Our target is a transcriptional repressor from the Patescibacteria group. The site is an exposed β-strand, whose backbone can pair with a strand from a binder, together with the hydrophobic and charged side chains around it.

Here is the target sequence: MQVTCIIIMRVNVYKNKILKLLERNHLLSIADIHNKIAGADYSTVYRNVDQLVSDNRIRKVVFDKGKIMYELSKDTDKHDHFLCLDCGDIEEINVSFRDLSLLSNHKVSDLLVRGLCGSCNQKV

And here is the 88-residue minibinder we started from: GPPPASLRARARLVEEDGDDRTWEIELEDREPRAITASDIAAVLRAPAEPMVDDAPADVVVPNADPTVTLPGQREAGPLTLTVTITRQ

Structure prediction before any mutation:
């Protein structure tokens, strides 16, 4: 009984640590999360992240060349992203697509926009 | 309406996963102007040139209504879109 409770508590601790990291950092890869959690091996981080995605606590964001990053799920605050190619800053953007036809069988489910941010575009 | 003639869009399919298809679309305007939300919507409604492969970019979202506000002057110069389109 007590050993089982300790194991369950350890799994929850990693999930809580991951959630706190994403509160402070907004968007992290598995490698980023692994580097920031002492004592967790990569497979443990992967499993906890995968469970958090399945539980809709975090969501997967796919970037260039299959780079996968994660952010907190916000029920009332879904955003698409803009990535600056120079400084690497990521900003949340709002994109809306209205479907004016009930017969439409396609929907944009994710959008990432990449370019130069205002600051980087203003350089010499 | 159609996208401006100066706007060039090239697309390639980068992933298929069940009903989801993920496209990469390179946008470049040959004129020195900001690429707008209306430009993005027009590109999503129209086929684009293939980038590398000869597969046509033939899937569009009917009637995207652009309520996008891109921050600042970020749409100046080339933009690349990564778009996942889900078949319902």

Every structure and outcome I'll describe was computed, and none was measured in an experiment.

In the starting model, the binder's fourth strand ran antiparallel to the target's strand. Binder Thr80, Thr82, Thr84, Thr86 and Gln88 made backbone hydrogen bonds along the target from Arg114 back to Asn105. Alternating with them, binder Leu79, Leu81, Val83 and Ile85 rested against target Val113, Leu111, Val108 and His106. Leu44, on the binder's helix, met target Phe97, and a binder loop reached target Glu91, Ile93 and Val95. Each mutant was made from the best design so far and compared with it.

Let's talk about P62V/Q88E. It was predicted to hurt binding badly. Binder Pro62 had sat in a loop with no lasting target contact, while Gln88 had bonded to the backbone of target Asn105 and leaned on Lys107. The mutant could not be placed reliably on the target. A glutamate near a lysine might have looked attractive, but losing proline may have loosened the loop, and I can't separate those effects.

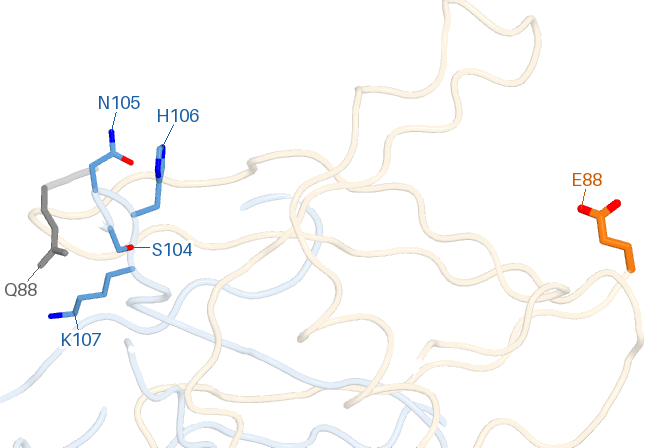
Q88E is overlaid on the earlier pose beside target Asn105, His106 and Lys107, with the old side chain in gray, the new one in orange and target residues in blue. Each close-up shows one of several predicted models, with close polar atoms joined by dashes; the text goes by what most predictions agree on, which may be fewer bonds.

Predicted binding after T67Y/R87Q/Q88L was about the same, so the starting design stayed. Binder Tyr67 lost threonine's faint contact with target Asn94 and Ser96. Binder Gln87 lay against target His106 as arginine had, and Leu88 kept the backbone bond to target Asn105 while adding contact with His106. Backbone pairing needs no particular side chain, which may explain why the strand's end tolerated these substitutions.

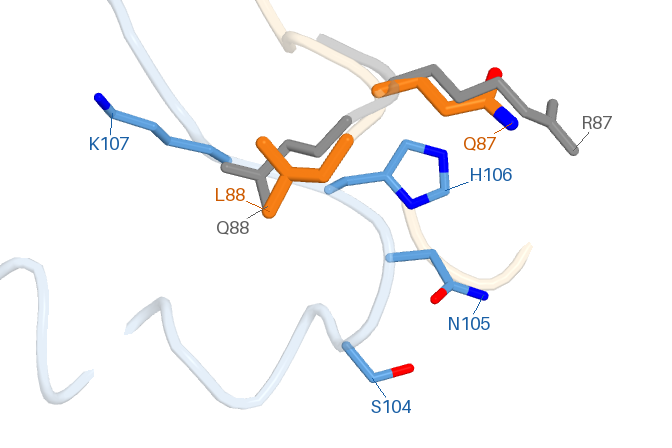
R87Q and Q88L are shown with target Ser104, Asn105, His106 and Lys107.

For V59A/D65E, predicted binding was much lower. Neither Val59, in the binder's third strand, nor Asp65, in a binder loop, had held a steady contact with the target, yet no convincing complex emerged. The contacts don't explain this one. Alanine favors strands less than valine does, so the binder's own fold may have suffered.

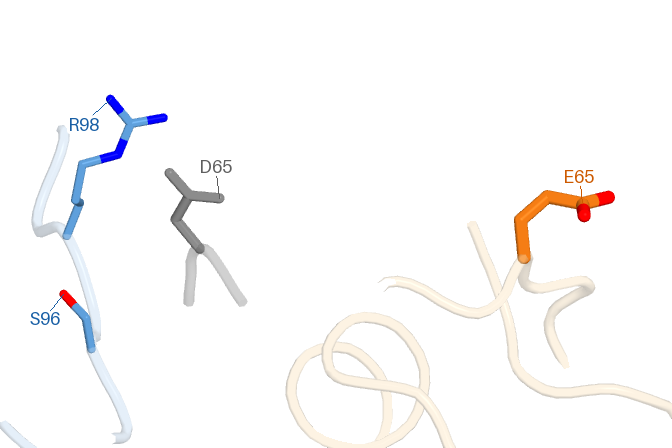
D65E is overlaid on the earlier pose near target Ser96 and Arg98.

The R74L/L81V mutant's engagement with the target was predicted to fade. Binder Arg74, in a loop, had only grazed target Leu116, whereas Leu81 had reached from the pairing strand to target Leu111 and Val113. The mutant's placement was uncertain. The shorter valine might have covered that hydrophobic patch less well, though the loop substitution could also have contributed.

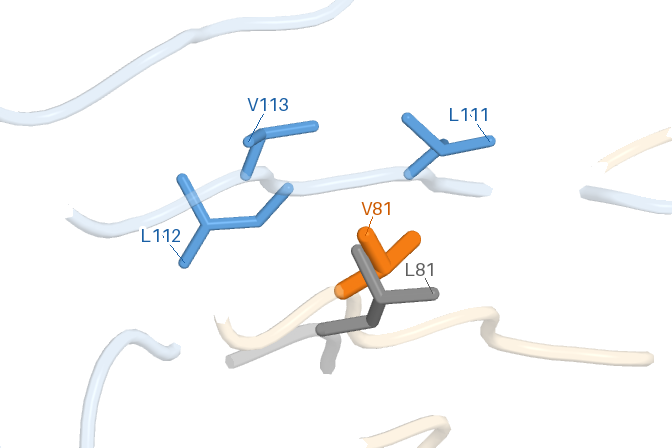
L81V is shown with target Leu111, Leu112 and Val113.

The short version for E24I/L70D/P71S: far worse predicted binding. Glu24, in the binder's second strand, had formed a salt bridge with target Arg114. In the binder's loop, Leu70 had brushed target Ile93, and Pro71 had rested on target Glu91 and Ile93. There was no dependable model of the new complex. Removing a charge partner, putting a carboxylate beside a hydrophobic residue and giving up the proline ring were all plausible costs.

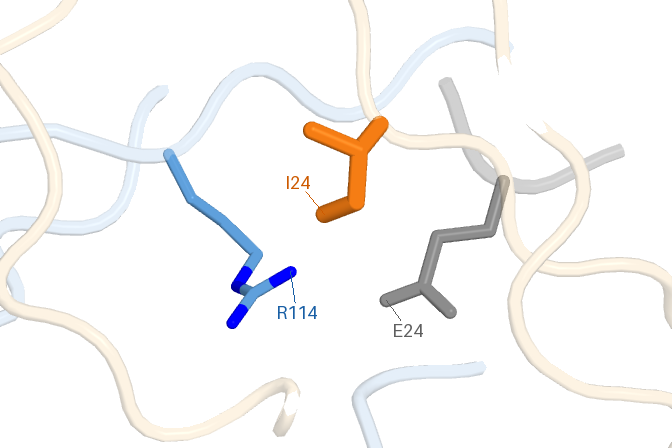
E24I is overlaid on the earlier pose next to target Arg114.

Built into the best design so far, E49L/T67D tightened predicted binding, and both substitutions were carried forward. Neither Leu49 on the binder's helix nor Asp67 in its loop made a lasting target contact, and the old threonine's light touch on target Asn94 and Ser96 disappeared. Elsewhere, binder Arg45 gained a salt bridge with target Asp99. Perhaps removing Glu49, a helical turn away, freed that arginine, but the benefit seemed indirect and can't be assigned to either substitution.

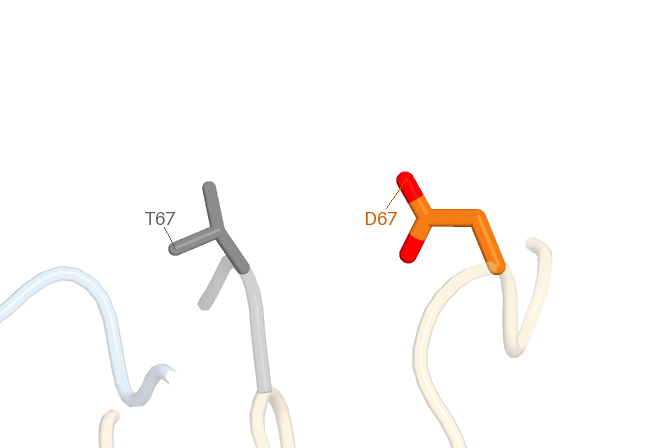
T67D is shown with the old binder laid onto the new pose and no target residue close enough to draw.

Let's turn to A41V/T82R. It helped binding in the prediction, and this mutant became the best design so far. On the binder's helix, Ala41 had scarcely reached target Val95 and Leu100, and the larger valine settled against Leu100. On the strand, binder Thr82 had hydrogen-bonded to target Arg114. Arg82 gave that up but kept the backbone pairing with target Leu112, lay against that leucine, formed salt bridges with target Asp64 and Asp110, and bonded to the backbone of target Val62.

This brought a positive charge close to target Arg114, but the neighboring aspartates presumably compensated, and binder Thr80 picked up a hydrogen bond to Arg114. Both substitutions added contacts, so either or both could have mattered.

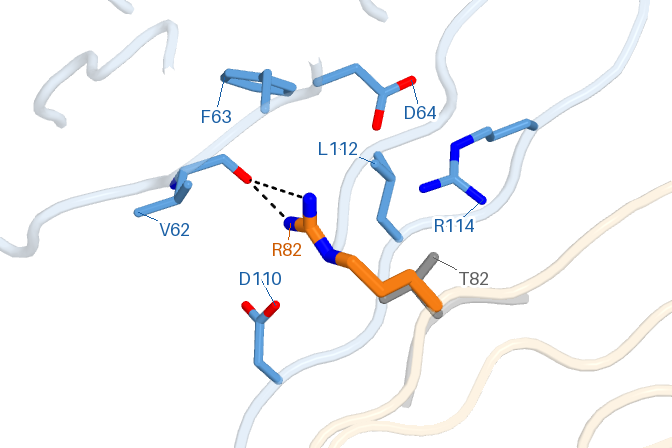
T82R is shown among target Val62, Asp64, Asp110, Leu112 and Arg114.

Binding after V60I/T84Q/R87D was computed to be reduced. Binder position 60 had no steady target contact before or after. Binder Gln84 kept threonine's backbone bonds, added a hydrogen bond to target Ser109 and lay against Asp110. However, binder Asp87 lost the arginine's contact with target His106 and only skimmed Asn105, while binder Pro71 came away from target Phe82. I would suspect the aspartate, which is short and poorly suited to strands, though it wasn't tested alone.

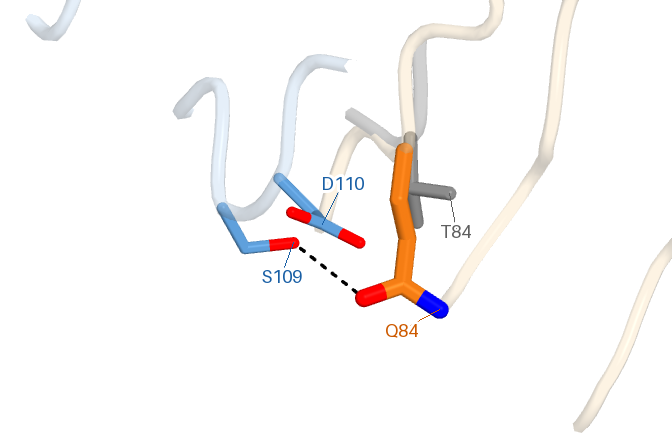
T84Q is shown beside target Ser109 and Asp110.

For V41R/L81Y/R87I, modelled binding was far lower. Locally, little looked amiss: binder Arg41 touched target Phe97 as well as Leu100, Tyr81 touched target Leu111 as well as Val113, and Ile87 still met target His106. But binder Arg82 lost its bonds to target Val62 and Asp110, and Thr80 lost its side-chain bond to target Arg114. Larger side chains may have shifted the binder enough to disturb that polar network.

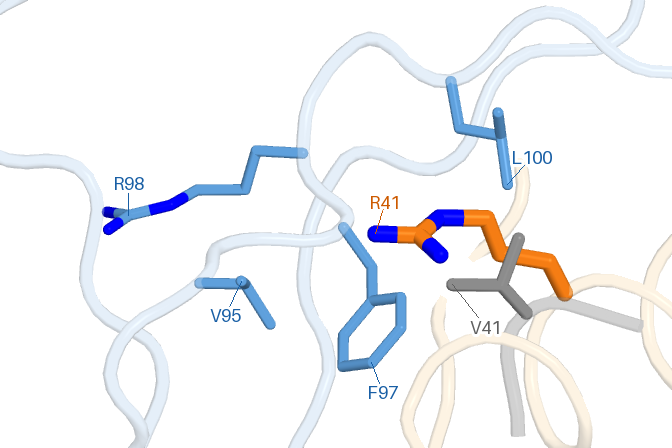
V41R is shown with target Val95, Phe97, Arg98 and Leu100.

The L70F/G72L mutant's predicted engagement remained about steady, and it was not kept. In the binder's loop, Phe70 retained leucine's contact with target Ile93 and added target Phe82. Binder Leu72 also reached that phenylalanine, but lost glycine's backbone hydrogen bond to target Asn121. Meanwhile binder Pro71 left target Phe82, binder Arg82 lost its salt bridge to target Asp64, and binder Gln88 left target His106. The gains and losses seem to have cancelled.

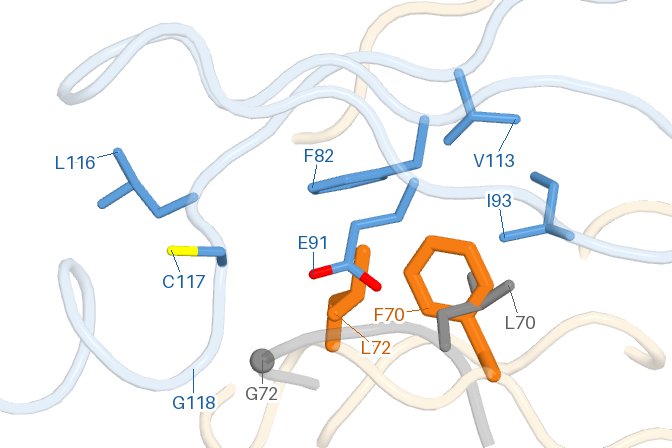
L70F and G72L are shown with target residues including Phe82, Glu91 and Ile93.

In short, D67A/T84W gave much worse predicted binding. Binder position 67 still had no stable target contact. Binder Trp84 preserved the backbone pairing and spread over target Asp110, Leu111 and Leu112, and binder Thr80 and Leu81 gained some packing too. Yet Arg82 again lost its bonds to target Val62 and Asp110, as did Thr80 its side-chain bond to target Arg114. The bulky indole may have crowded the neighboring arginine, costing more than the added packing repaid.

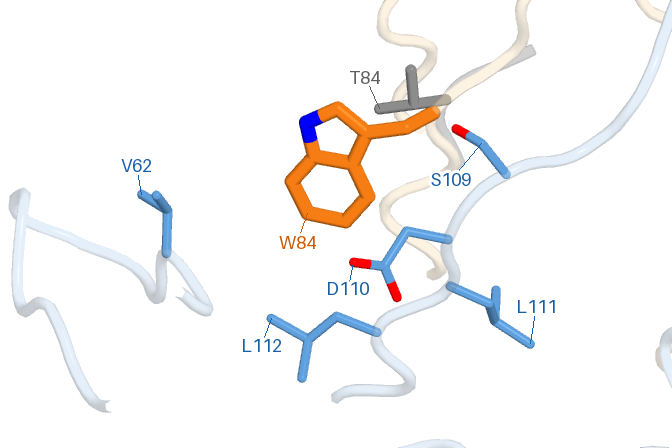
T84W is shown with target Val62, Ser109, Asp110, Leu111 and Leu112.

Introduced into the best design so far, L44M/I85V loosened modelled binding. On the binder's helix, Leu44 had lightly touched target Leu100 and Leu102, and methionine held no lasting contact. On the strand, binder Val85 kept target His106 but no longer reached Leu102 as isoleucine had. Binder Gln88 also slipped off His106. Both substitutions thinned the cover over target Leu102, a plausible reason for the decline.

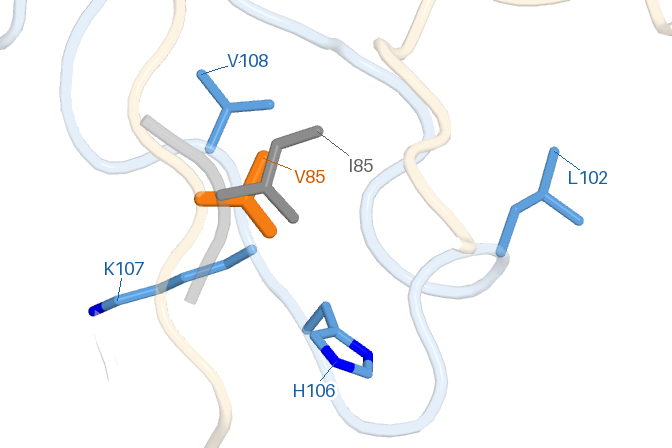
I85V is shown with target Leu102, His106, Lys107 and Val108.

Let's talk about R82H/T84H. It was predicted to hurt binding severely. Binder Arg82 had bridged to target Asp64 and Asp110, and Thr84 had paired with target Ser109 and Asp110. The mutant found no trustworthy position on the target. Histidine is shorter than arginine and mostly uncharged at neutral pH, so it probably couldn't replace those salt bridges, and a ring at position 84 may have added crowding.

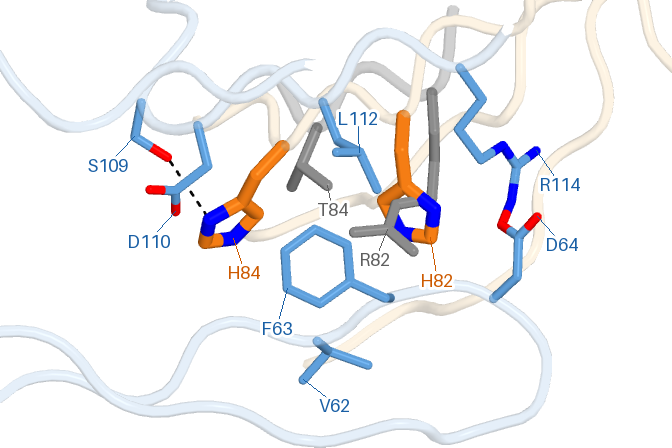
R82H and T84H are shown with target residues including Asp64, Ser109, Asp110 and Arg114.

Expected binding after T86Y/R87Y was sharply reduced. Binder Thr86 had paired with the backbone of target Lys107 and hydrogen-bonded to Ser109, while Arg87 had lain against target His106. With no reliable complex to inspect, I can only suggest that adjacent aromatic rings were too bulky here, or that tyrosine's distant hydroxyl couldn't stand in for threonine's.

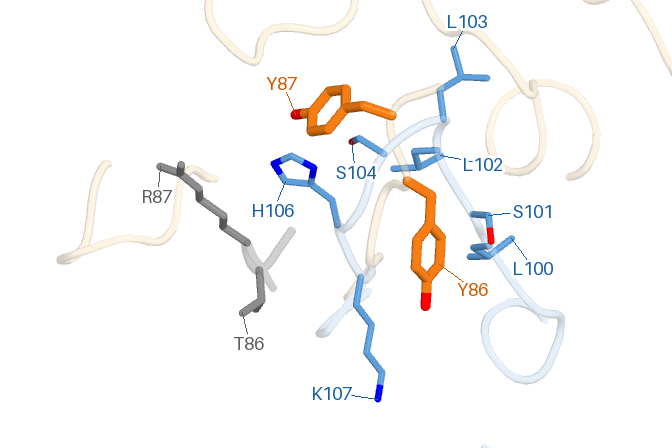
T86Y and R87Y are overlaid on the earlier pose near target residues including Leu102, His106 and Lys107.

For T80G/V83K, computed binding was far lower. Binder Thr80 had bonded to target Arg114 through both backbone and side chain, and Val83 had sat against target Val108. How the mutant would dock was unresolved. Glycine tends to destabilize strands, and lysine would have brought a charge onto a hydrophobic face, so either could have undermined the pairing.

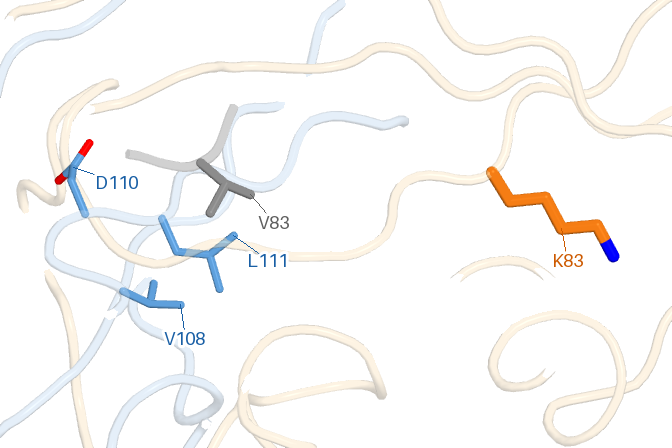
V83K is overlaid on the earlier pose with target Val108, Asp110 and Leu111.

The P32D/P47L/T84Q mutant's engagement was predicted to strengthen, and it became the best design so far. Binder positions 32, in a loop, and 47, in the helix, had no steady target contact before or after. Binder Gln84 again added a hydrogen bond to target Ser109 and contact with Asp110. Along the helix, binder Ala37, Ile40 and Val41 all gained contact with target Phe97. In exchange, Ile40 left target Val113, Thr80 lost its side-chain bond to target Arg114, and Gln88 left target His106.

Proline disrupts helical hydrogen bonding, so replacing it may have let the helix settle differently. Remember that T84Q had also appeared in a mutant that fared worse, with the same local contacts. The accompanying substitutions evidently mattered, and glutamine's own contribution remained unknown.

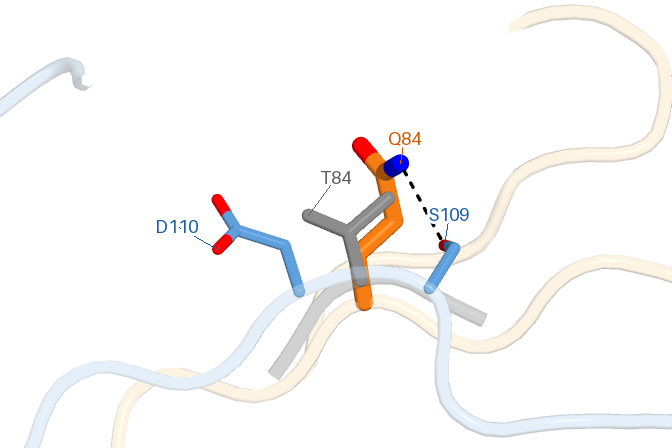
T84Q is shown with target Ser109 and Asp110.

The short version for A48T/T86V: worse predicted binding. On the binder's helix, Ala48 had touched target Leu102, whereas threonine met Leu103. Binder Val86 kept the backbone pairing with target Lys107 but, having no hydroxyl, merely rested against Ser109. Binder Ala37 and Ile40 also left target Phe97, with Ile40 now meeting Val95, and binder Val83 lost target Leu111. The missing hydrogen bond, the altered helix packing or both could have been responsible.

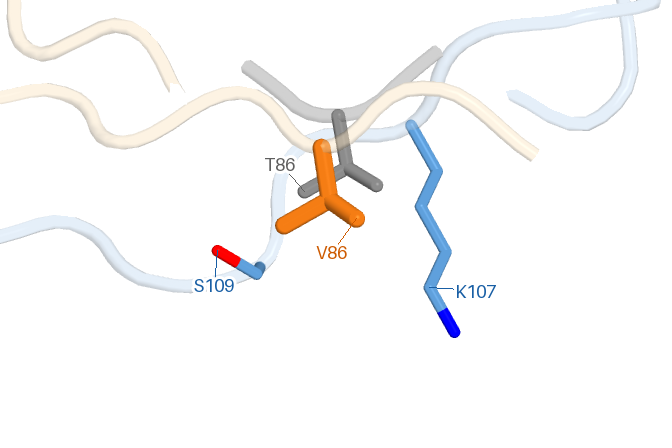
T86V is shown beside target Lys107 and Ser109.

Engineered into the best design so far, R45Q/T80S/V83T greatly loosened predicted binding. Binder Gln45 lost the arginine's hydrogen bond to the backbone of target Ser101. Binder Ser80 kept its pairing with target Arg114 and added a hydrogen bond there. Binder Thr83 stayed on target Leu111 and bonded to the backbone of Asp110, but let go of Val108. Although binder Leu81 gained contact with Leu111, packing was lost at target Phe97, Ile93 and Asp110. The new hydrogen bonds apparently didn't cover these losses, and as with lysine, polarity at position 83 was a reasonable suspect.

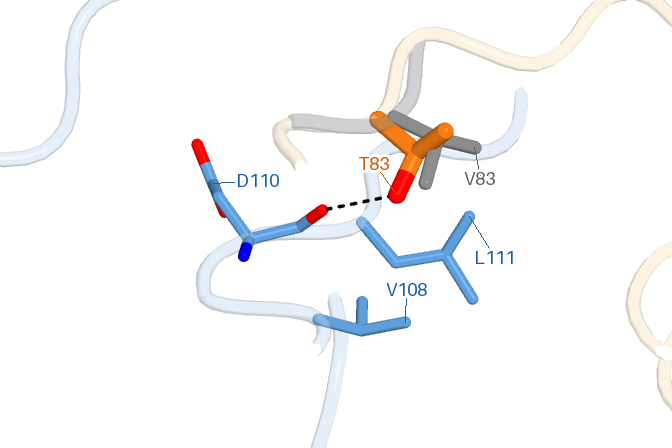
V83T is shown with target Val108, Asp110 and Leu111.

Let's consider I40M/L79P. It was predicted to hurt binding greatly. Binder Ile40 had rested on target Phe97, and Leu79 on target Val113, and the mutant yielded no credible bound arrangement. Proline lacks a backbone amide hydrogen and may have distorted the start of the pairing strand, though I can't exclude a cost from the more flexible methionine.

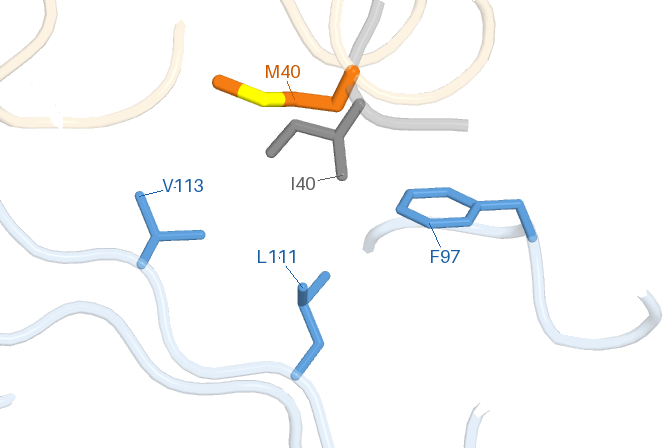
I40M is shown with target Phe97, Leu111 and Val113.

The best design overall was therefore the one carrying P32D/A41V/P47L/E49L/T67D/T82R/T84Q. It was predicted to bind far better than the start, and its interface was modelled with confidence.

Here is its sequence: GPPPASLRARARLVEEDGDDRTWEIELEDREDRAITASDIVAVLRALALPMVDDAPADVVVPNADPDVTLPGQREAGPLTLRVQITRQ

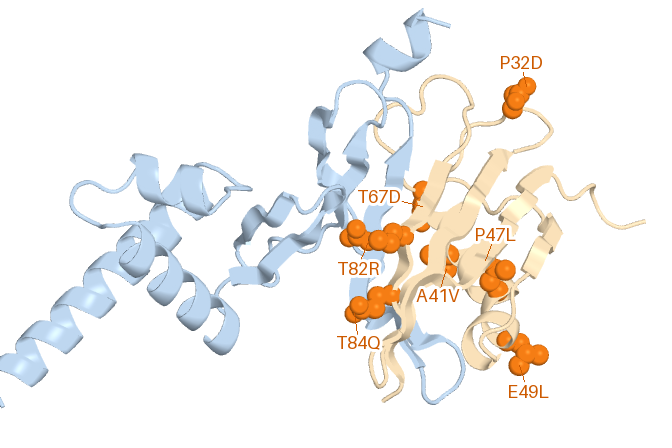
The whole final complex is shown with the target in pale blue, the binder in pale orange and the side chains that differ from the start as orange spheres.

So what did this target want from a binder? The predictions favored an intact strand pairing with the target from Asn105 to Arg114. On one face they favored aliphatic side chains: binder Leu79 and Leu81 against target Val113, Val83 against target Val108 and Leu111, and Ile85 reaching target Leu102. On the other face they favored polar ones: binder Arg82 by target Asp64 and Asp110, and Gln84 and Thr86 bonding to target Ser109. Around the strand, the favored design had modest hydrophobic side chains at binder helix positions 37, 40, 41, 44 and 48 covering target Phe97, Leu100 and Leu102. It also kept binder Leu70 and Pro71 on target Ile93, Glu24 opposite target Arg114, and Arg45 bonded to the backbone of target Ser101.

Because the substitutions came in groups, the warnings are inferences. The predictions disfavored mutants with proline, glycine or aromatic rings in the pairing strand, polar residues at binder position 83, or shorter side chains at 81 and 85. Above all, they suggested judging a substitution by the whole interface, since extra local contact often came with lost bonds nearby.